Scientist: The target is an HTH cro/C1-type domain-containing protein from Paenibacillus.

Target sequence: MRVTRGRCLLQDWIDSKGWTQAEYAKRSGRPKRIISHFCNNERVMKPEDEYAASLIFDCRMEDLHEWIVVQDDKE

Starting minibinder: STEAAIFDAINYMVEDLTREDFDRIMSSDDVAEAIVRFLLAKGFDDSDMNYFISSNERDLGEYHPGVAAAYERLKNQ

A model of the two together, with the target as the first chain:
Amino acid sequence: MRVTRGRCLLQDWIDSKGWTQAEYAKRSGRPKRIISHFCNNERVMKPEDEYAASLIFDCRMEDLHEWIVVQDDKE
Amino acid sequence: STEAAIFDAINYMVEDLTREDFDRIMSSDDVAEAIVRFLLAKGFDDSDMNYFISSNERDLGEYHPGVAAAYERLKNQ
């Protein structure tokens, strides 16, 4: 089995609250510049960033990204 | 822990950390101060520096307290 992290979904979660990136930056205590970079896939969220987001959005950490899972052995 | 973790922490911020710059930092008499001076020279602001310090406690390991202290000293320049 192979697992690959896909697109970051942080912007979608922010939009679901009707927030701006600046509002999420304020709520999460993270720089707006860093939040923008996560949302634009210019920088990968650290586990601590994913966990903070999961608490704020009441979701799981894995819900912050798309995932590609390839199963190889199906006999 | 080690130098690979420190490289990764710095490179997370700058994304173009060269071996030459990293070796210069790690060979410094005060590695923690060298890290801070390197990042400040890249133009990171107070918000970015606080994120770096708070987000990399594990990876910076023994250097983390010195990095935090060095930033407090140097940010008033």

Colleague: All structures and effects here come from comparing computer predictions of the complex, not from measurements.

Scientist: The first design changes the binder's asparagine 11 to tyrosine. What happens?

Colleague: The start has no reliable placement on the target, so Asn11 has no contacts to assign. Computed binding stays about level. Tyr11 only grazes the target's Arg43, and the start remains our reference, the best design so far.

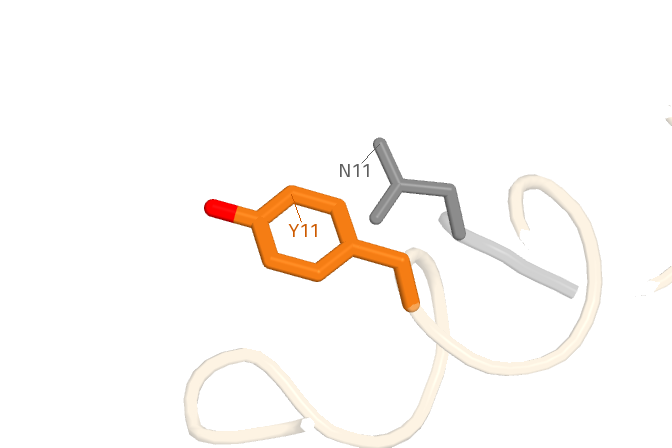
Asparagine 11 to tyrosine, with the old side chain gray and the new orange; target residues, blue in close-ups, are too distant to appear here. The close-ups each come from a single predicted structure, whose polar contacts are dashed; the text goes by what most predictions agree on, which may be fewer bonds.

Scientist: What about methionine 13 to tryptophan, aspartate 48 to glutamate and asparagine 56 to tryptophan, again with no known contacts?

Colleague: Computed binding goes down. This design has no dependable placement either, so contacts cannot tell us why.

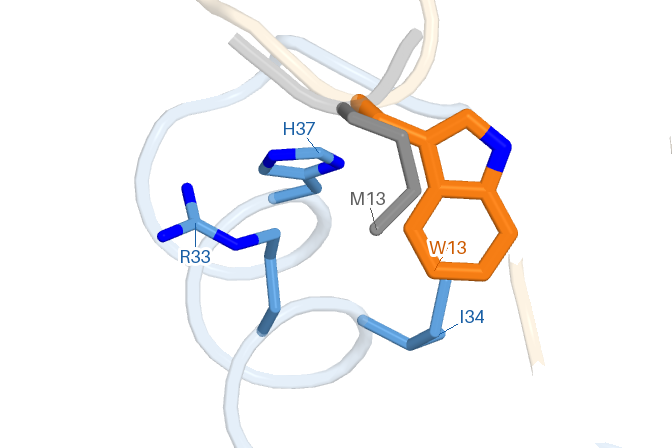
Methionine 13 to tryptophan near target Arg33, Ile34 and His37, with the old binder laid onto the new pose.

Scientist: And aspartate 48 to methionine in the binder's fourth helix, with histidine 64 to tyrosine in its fifth?

Colleague: Neither old residue has assignable contacts. Computed binding goes up, and this becomes the reference. Met48 rests against the target's Pro31, Arg33 and Ile34, while Tyr64 makes no lasting contact. A flexible, nonpolar side chain plausibly suits that patch, but either replacement could be responsible.

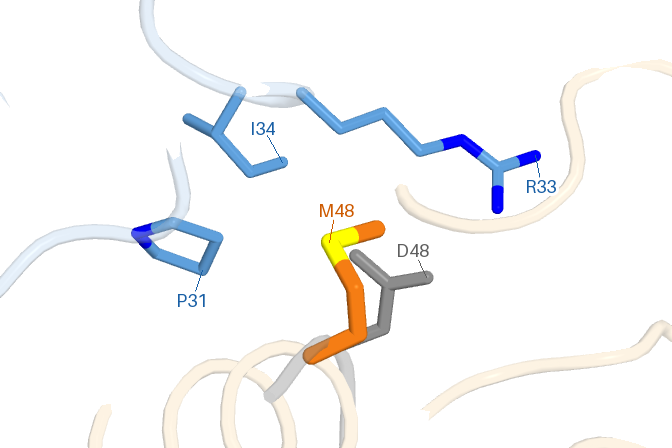
Aspartate 48 to methionine, with target Pro31, Arg33 and Ile34.

Scientist: Next are serine 47 to threonine and methionine 48 to glutamine. Met48 covers that patch, and Ser47 touches the target's Pro31.

Colleague: Computed binding falls sharply, and the binder's placement becomes uncertain. Threonine's extra methyl may crowd the target's proline, or glutamine's neutral amide may suit the patch poorly.

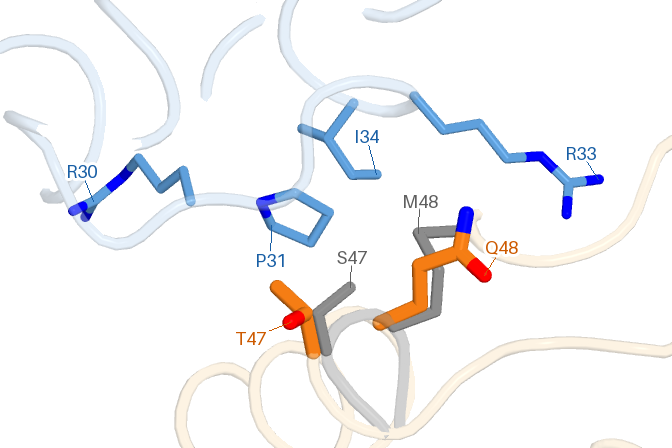
Methionine 48 to glutamine and serine 47 to threonine, overlaid on the earlier pose with target Arg30, Pro31, Arg33 and Ile34.

Scientist: Suppose we change glutamate 15 to arginine and methionine 48 to lysine?

Colleague: Glu15, in a binder loop, forms a salt bridge with the target's Arg43, and Met48 lies on its patch. Computed binding goes far down, leaving no trustworthy pose. Both replacements bring positive charge toward target arginines, so repulsion at either site is plausible.

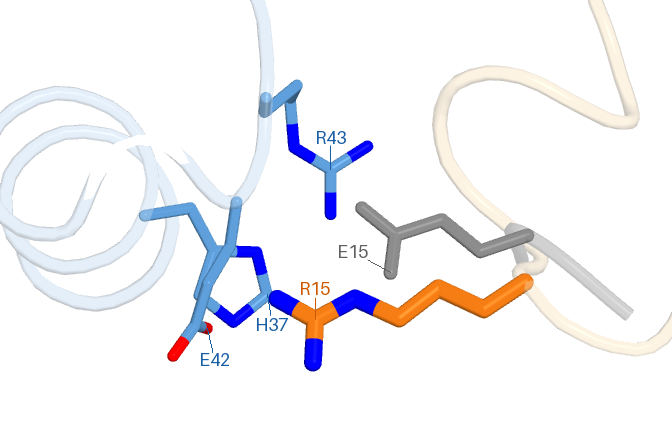
Glutamate 15 to arginine, overlaid on the earlier pose with target His37, Glu42 and Arg43.

Scientist: How about tyrosine 12 to phenylalanine, glutamate 15 to methionine and serine 55 to threonine?

Colleague: Tyr12, in the binder's first helix, lies against target Arg43 and Lys46, with a backbone hydrogen bond to Arg43 and another bond to Val44's backbone. Glu15 has its salt bridge, and Ser55 brushes Lys46. There is a large drop in computed binding, and no clear pose. Losing the tyrosine hydroxyl may cost the Val44 bond, though this design doesn't isolate that.

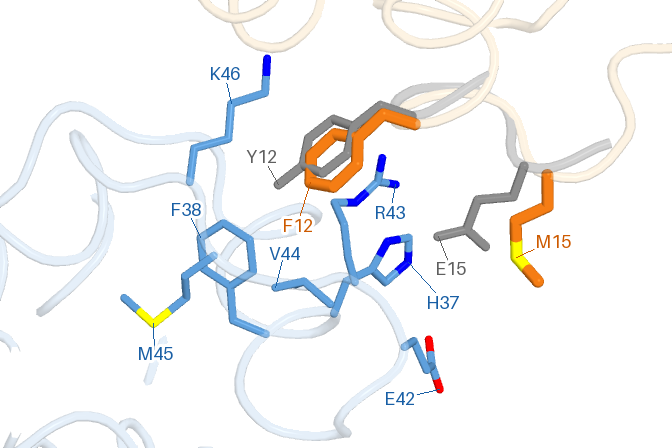
Tyrosine 12 to phenylalanine and glutamate 15 to methionine, overlaid on the earlier pose near target His37, Arg43, Val44 and Lys46.

Scientist: What do alanine 41 to serine and methionine 48 to aspartate do?

Colleague: Ala41, in the binder's third helix, has no regular target partner, while Met48 touches target Pro31, Arg33 and Ile34. Computed binding drops steeply. With no credible pose, I can't separate a disturbed third helix from lost methionine packing in this setting.

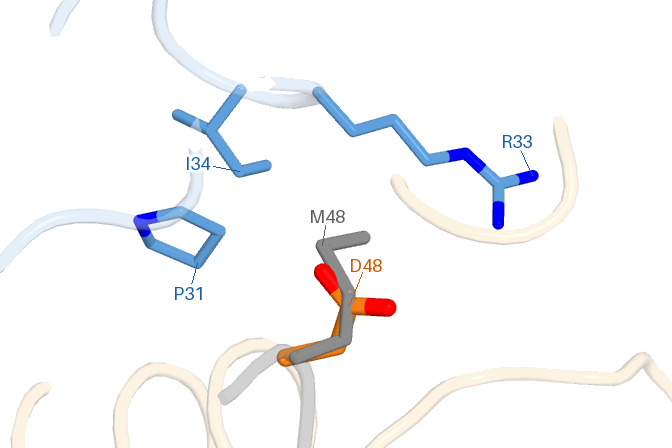
Methionine 48 to aspartate, overlaid on the earlier pose with target Pro31, Arg33 and Ile34.

Scientist: Take methionine 13 to alanine alone. Met13, in the first helix, makes a backbone hydrogen bond to the target's Arg43.

Colleague: Computed binding goes down a long way, and the placement is unreliable. Alanine keeps the backbone, so that bond doesn't explain it. Methionine's side chain may help support the binder's own shape.

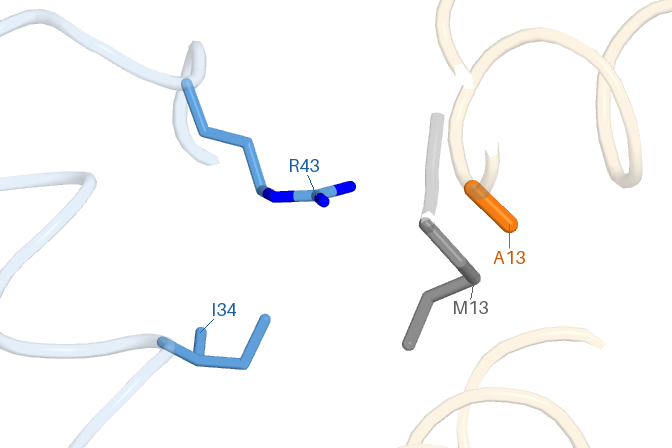
Methionine 13 to alanine, with target Ile34 and Arg43.

Scientist: Now glutamate 15 to serine, tyrosine 51 to glutamate and asparagine 56 to glutamine?

Colleague: Glu15 pairs with target Arg43. In the binder's fourth helix, Tyr51 nestles against target Arg30, Pro31, Ile34 and Asp49, hydrogen bonding to Asp49, and Asn56 bonds to target Lys46. Computed binding plunges, with no convincing pose. I suspect trading the ring for a negative charge near Asp49, but the other replacements may contribute.

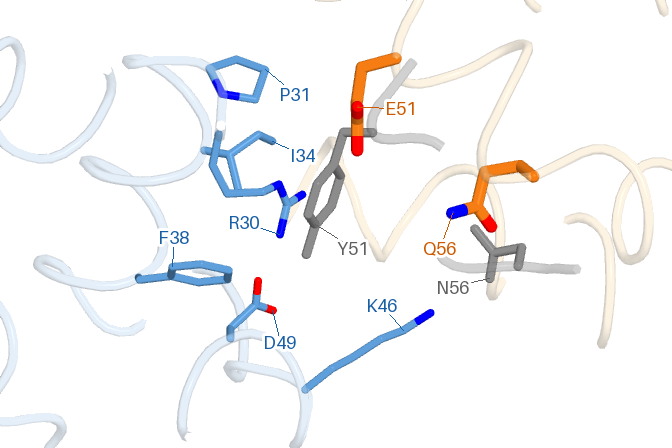
Tyrosine 51 to glutamate and asparagine 56 to glutamine, near target Arg30, Pro31, Ile34, Lys46 and Asp49.

Scientist: What of glutamate 15 to proline and serine 55 to aspartate? Those hold the salt bridge to target Arg43 and the faint contact with target Lys46.

Colleague: Computed binding declines, and the new contacts are uncertain. Proline might restrict the loop awkwardly, or Asp55 might sit too near the target's acidic Glu48 and Asp49.

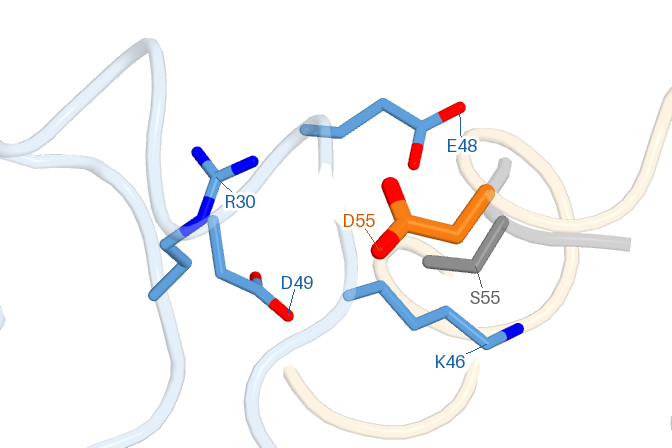
Serine 55 to aspartate, with target Arg30, Lys46, Glu48 and Asp49.

Scientist: Then come asparagine 11 to tyrosine, glutamate 15 to leucine and methionine 48 to aspartate. Asn11 has no stable contact, Glu15 pairs with target Arg43, and Met48 covers its patch.

Colleague: Computed binding goes up greatly, making this the reference. Tyr11 leans on target Arg43 and makes a backbone hydrogen bond to it. Leu15 fits against target His37, Glu42 and Arg43. Asp48 lies along target Arg33 and forms a salt bridge, and the binder's Tyr12 gains contact with target Ile34.

Scientist: How does that square with the earlier designs carrying Tyr11 or Asp48?

Colleague: Context seems to matter. Tyrosine and leucine may cover the nonpolar parts of the side chains around target Arg43, settling the binder where Asp48 can reach its partner. No single replacement can take the credit.

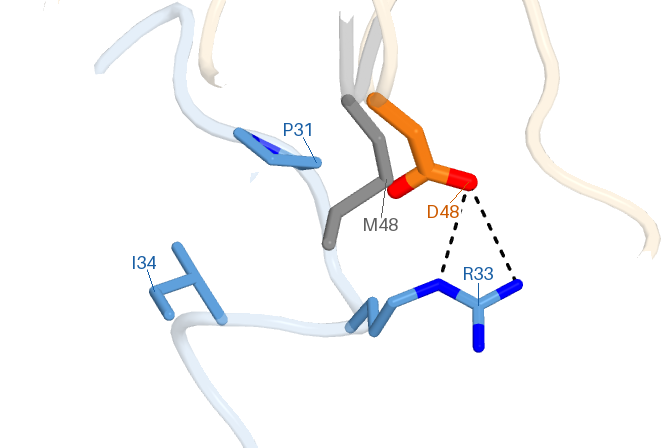
Methionine 48 to aspartate, with target Pro31, Arg33 and Ile34.

Scientist: What follows from phenylalanine 44 to lysine? Phe44, in a binder loop, rests on the target's Arg33.

Colleague: A large fall in computed binding, with no settled pose. An aromatic ring can lie favorably against arginine, whereas lysine probably repels it.

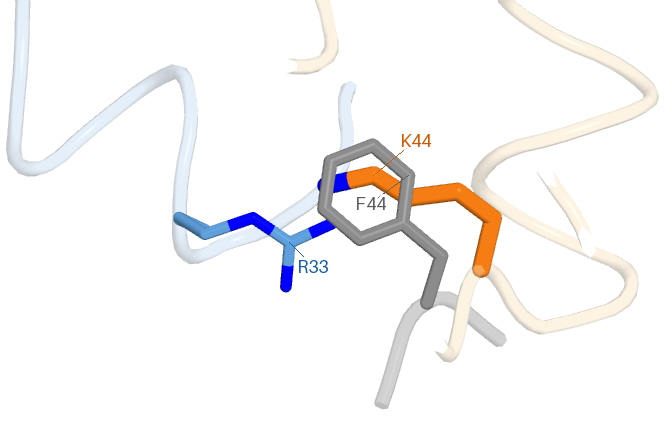
Phenylalanine 44 to lysine, with target Arg33.

Scientist: And glycine 43 to arginine with tyrosine 51 to asparagine? The binder's Gly43 skims target Arg33, and Tyr51 sits among target Arg30, Pro31, Ile34 and Asp49.

Colleague: Computed binding goes down heavily, and the placement is doubtful. Asparagine is probably too small to stand in for the ring, and arginine could strain the loop or repel Arg33. Either might be enough.

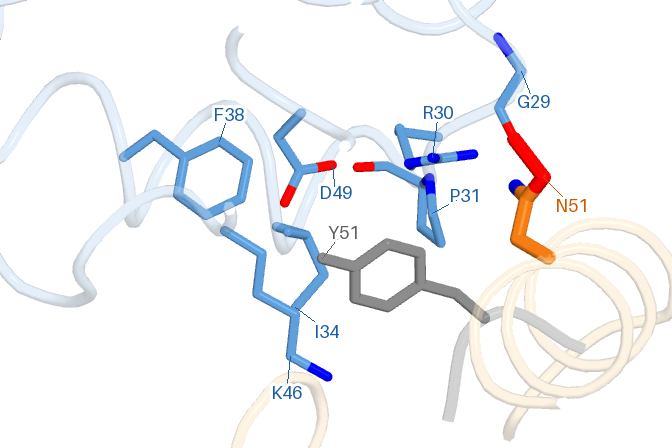
Tyrosine 51 to asparagine, near target Arg30, Pro31, Ile34 and Asp49.

Scientist: Consider methionine 13 to alanine with aspartate 48 to valine.

Colleague: In this reference, Met13 only brushes target Arg33, Ile34 and His37, while Asp48 pairs with Arg33. Computed binding is much lower, without a reliable pose. Valine cannot form the salt bridge, but Ala13 alone is damaging in an earlier reference, so valine's share is unclear.

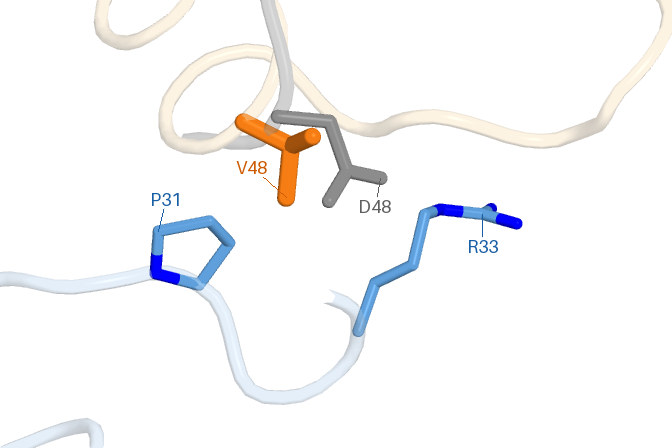
Aspartate 48 to valine, overlaid on the earlier pose with target Pro31 and Arg33.

Scientist: What about proline 65 to aspartate? Pro65, in the fifth helix, has no consistent target contact.

Colleague: Computed binding rises, and this design becomes the reference. Asp65 has no consistent contact either, but the binder's Gly43 gains a backbone hydrogen bond to target Arg33. The effect looks indirect, perhaps through a more relaxed helix or a general attraction to this positively charged site.

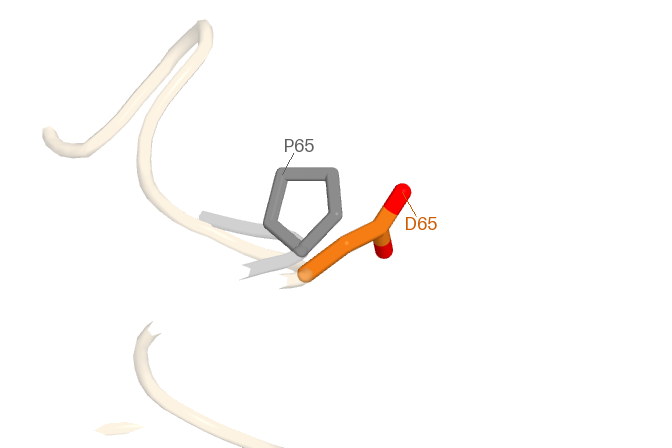
Proline 65 to aspartate, with no target residue near enough to draw.

Scientist: And glutamate 57 to arginine? Glu57, in the fourth helix, also lacks a steady target partner.

Colleague: Computed binding is essentially unchanged, so the reference keeps Glu57. Arg57 finds no steady partner, suggesting this position tolerates either charge.

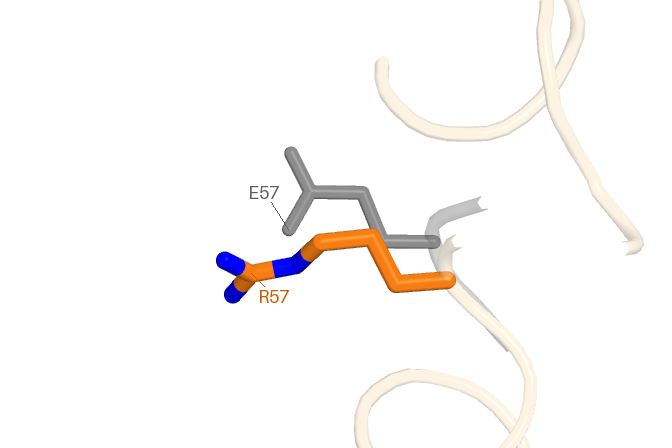
Glutamate 57 to arginine, with no target residue near enough to draw.

Scientist: Its neighbor Arg58 makes no lasting target contact either. What does arginine 58 to glutamate do?

Colleague: It sends computed binding far down and leaves the pose uncertain. Target contacts don't explain this. Arg58 might stabilize the binder itself, which is already rich in acidic residues nearby.

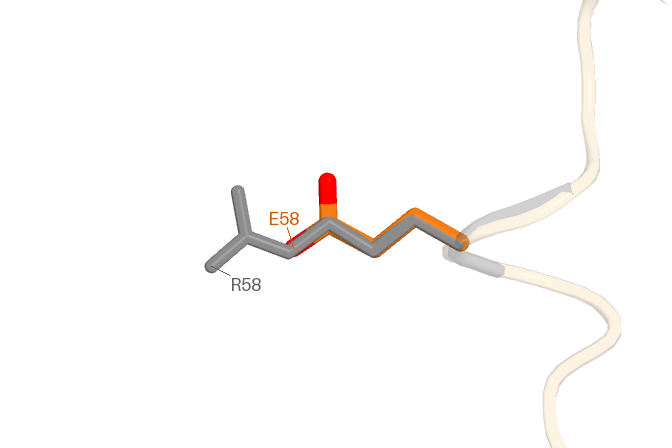
Arginine 58 to glutamate, overlaid on the earlier pose, with no target residue near enough to draw.

Scientist: How does methionine 13 to phenylalanine fare? Met13 now lightly touches target Pro31, Arg33, Ile34 and His37.

Colleague: Computed binding drops a great deal, with no dependable placement. Designs with alanine, tryptophan or phenylalanine here all lose ground, though tryptophan comes with other replacements. Methionine's length and flexibility may fit a space that suits neither a stub nor a rigid ring.

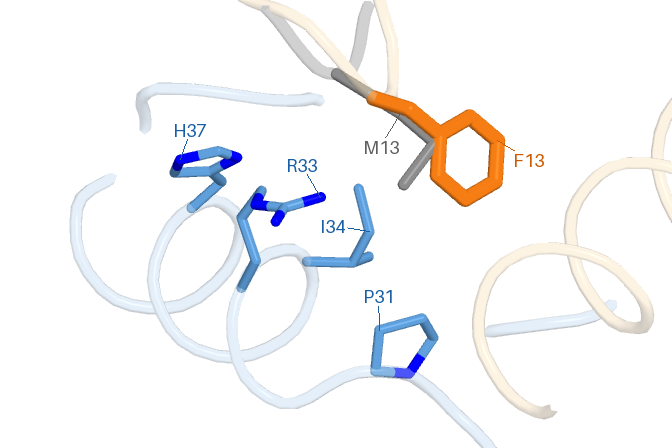
Methionine 13 to phenylalanine, with target Pro31, Arg33, Ile34 and His37.

Scientist: And aspartate 48 to asparagine? Asp48 still lies against target Arg33 in a salt bridge.

Colleague: Computed binding goes down sharply, and no clear pose remains. Asparagine is nearly the same size but neutral, which suggests that the negative charge matters in this reference.

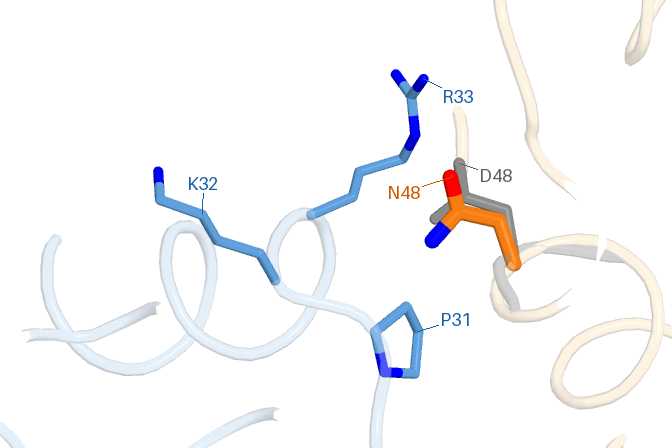
Aspartate 48 to asparagine, overlaid on the earlier pose with target Pro31, Lys32 and Arg33.

Scientist: Which design comes out best overall?

Colleague: The reference that introduces Asp65: STEAAIFDAIYYMVLDLTREDFDRIMSSDDVAEAIVRFLLAKGFDDSDMNYFISSNERDLGEYYDGVAAAYERLKNQ

It differs from the start by Tyr11, Leu15, Tyr64 and Asp65, with position 48 back at aspartate. Its computed binding is far higher, and its interface is predicted with confidence.

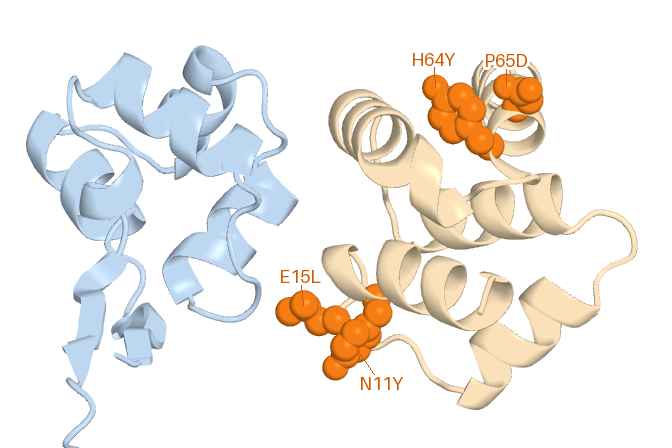
The whole final complex, target pale blue and binder pale orange, with side chains that differ from the start as orange spheres.

Scientist: So what does this target want from a binder?

Colleague: The predictions favor aromatic and nonpolar side chains around the target's Arg43, supplied by the binder's Tyr11, Tyr12 and Leu15, with hydrogen bonds to target Arg43 and Val44. At the target's Arg33, they favor a negative charge at binder position 48 and a ring at 44, alongside a backbone bond from the binder's Gly43. Binder Tyr51 offers a ring for target Pro31 and Ile34 and a hydrogen bond for Asp49, while the small Ser47 and Ser55 meet target Pro31 and Lys46, respectively. Positions 12, 15, 43, 47, 51 and 55 change only alongside others, so their individual needs are less certain.

The predictions also favor keeping the binder's Met13 and Arg58, and choosing aspartate over proline at 65, despite little or no target contact. They argue against placing positive charges opposite the target's arginines, removing the interface's aromatic rings, or neutralizing Asp48 once its salt bridge is in place.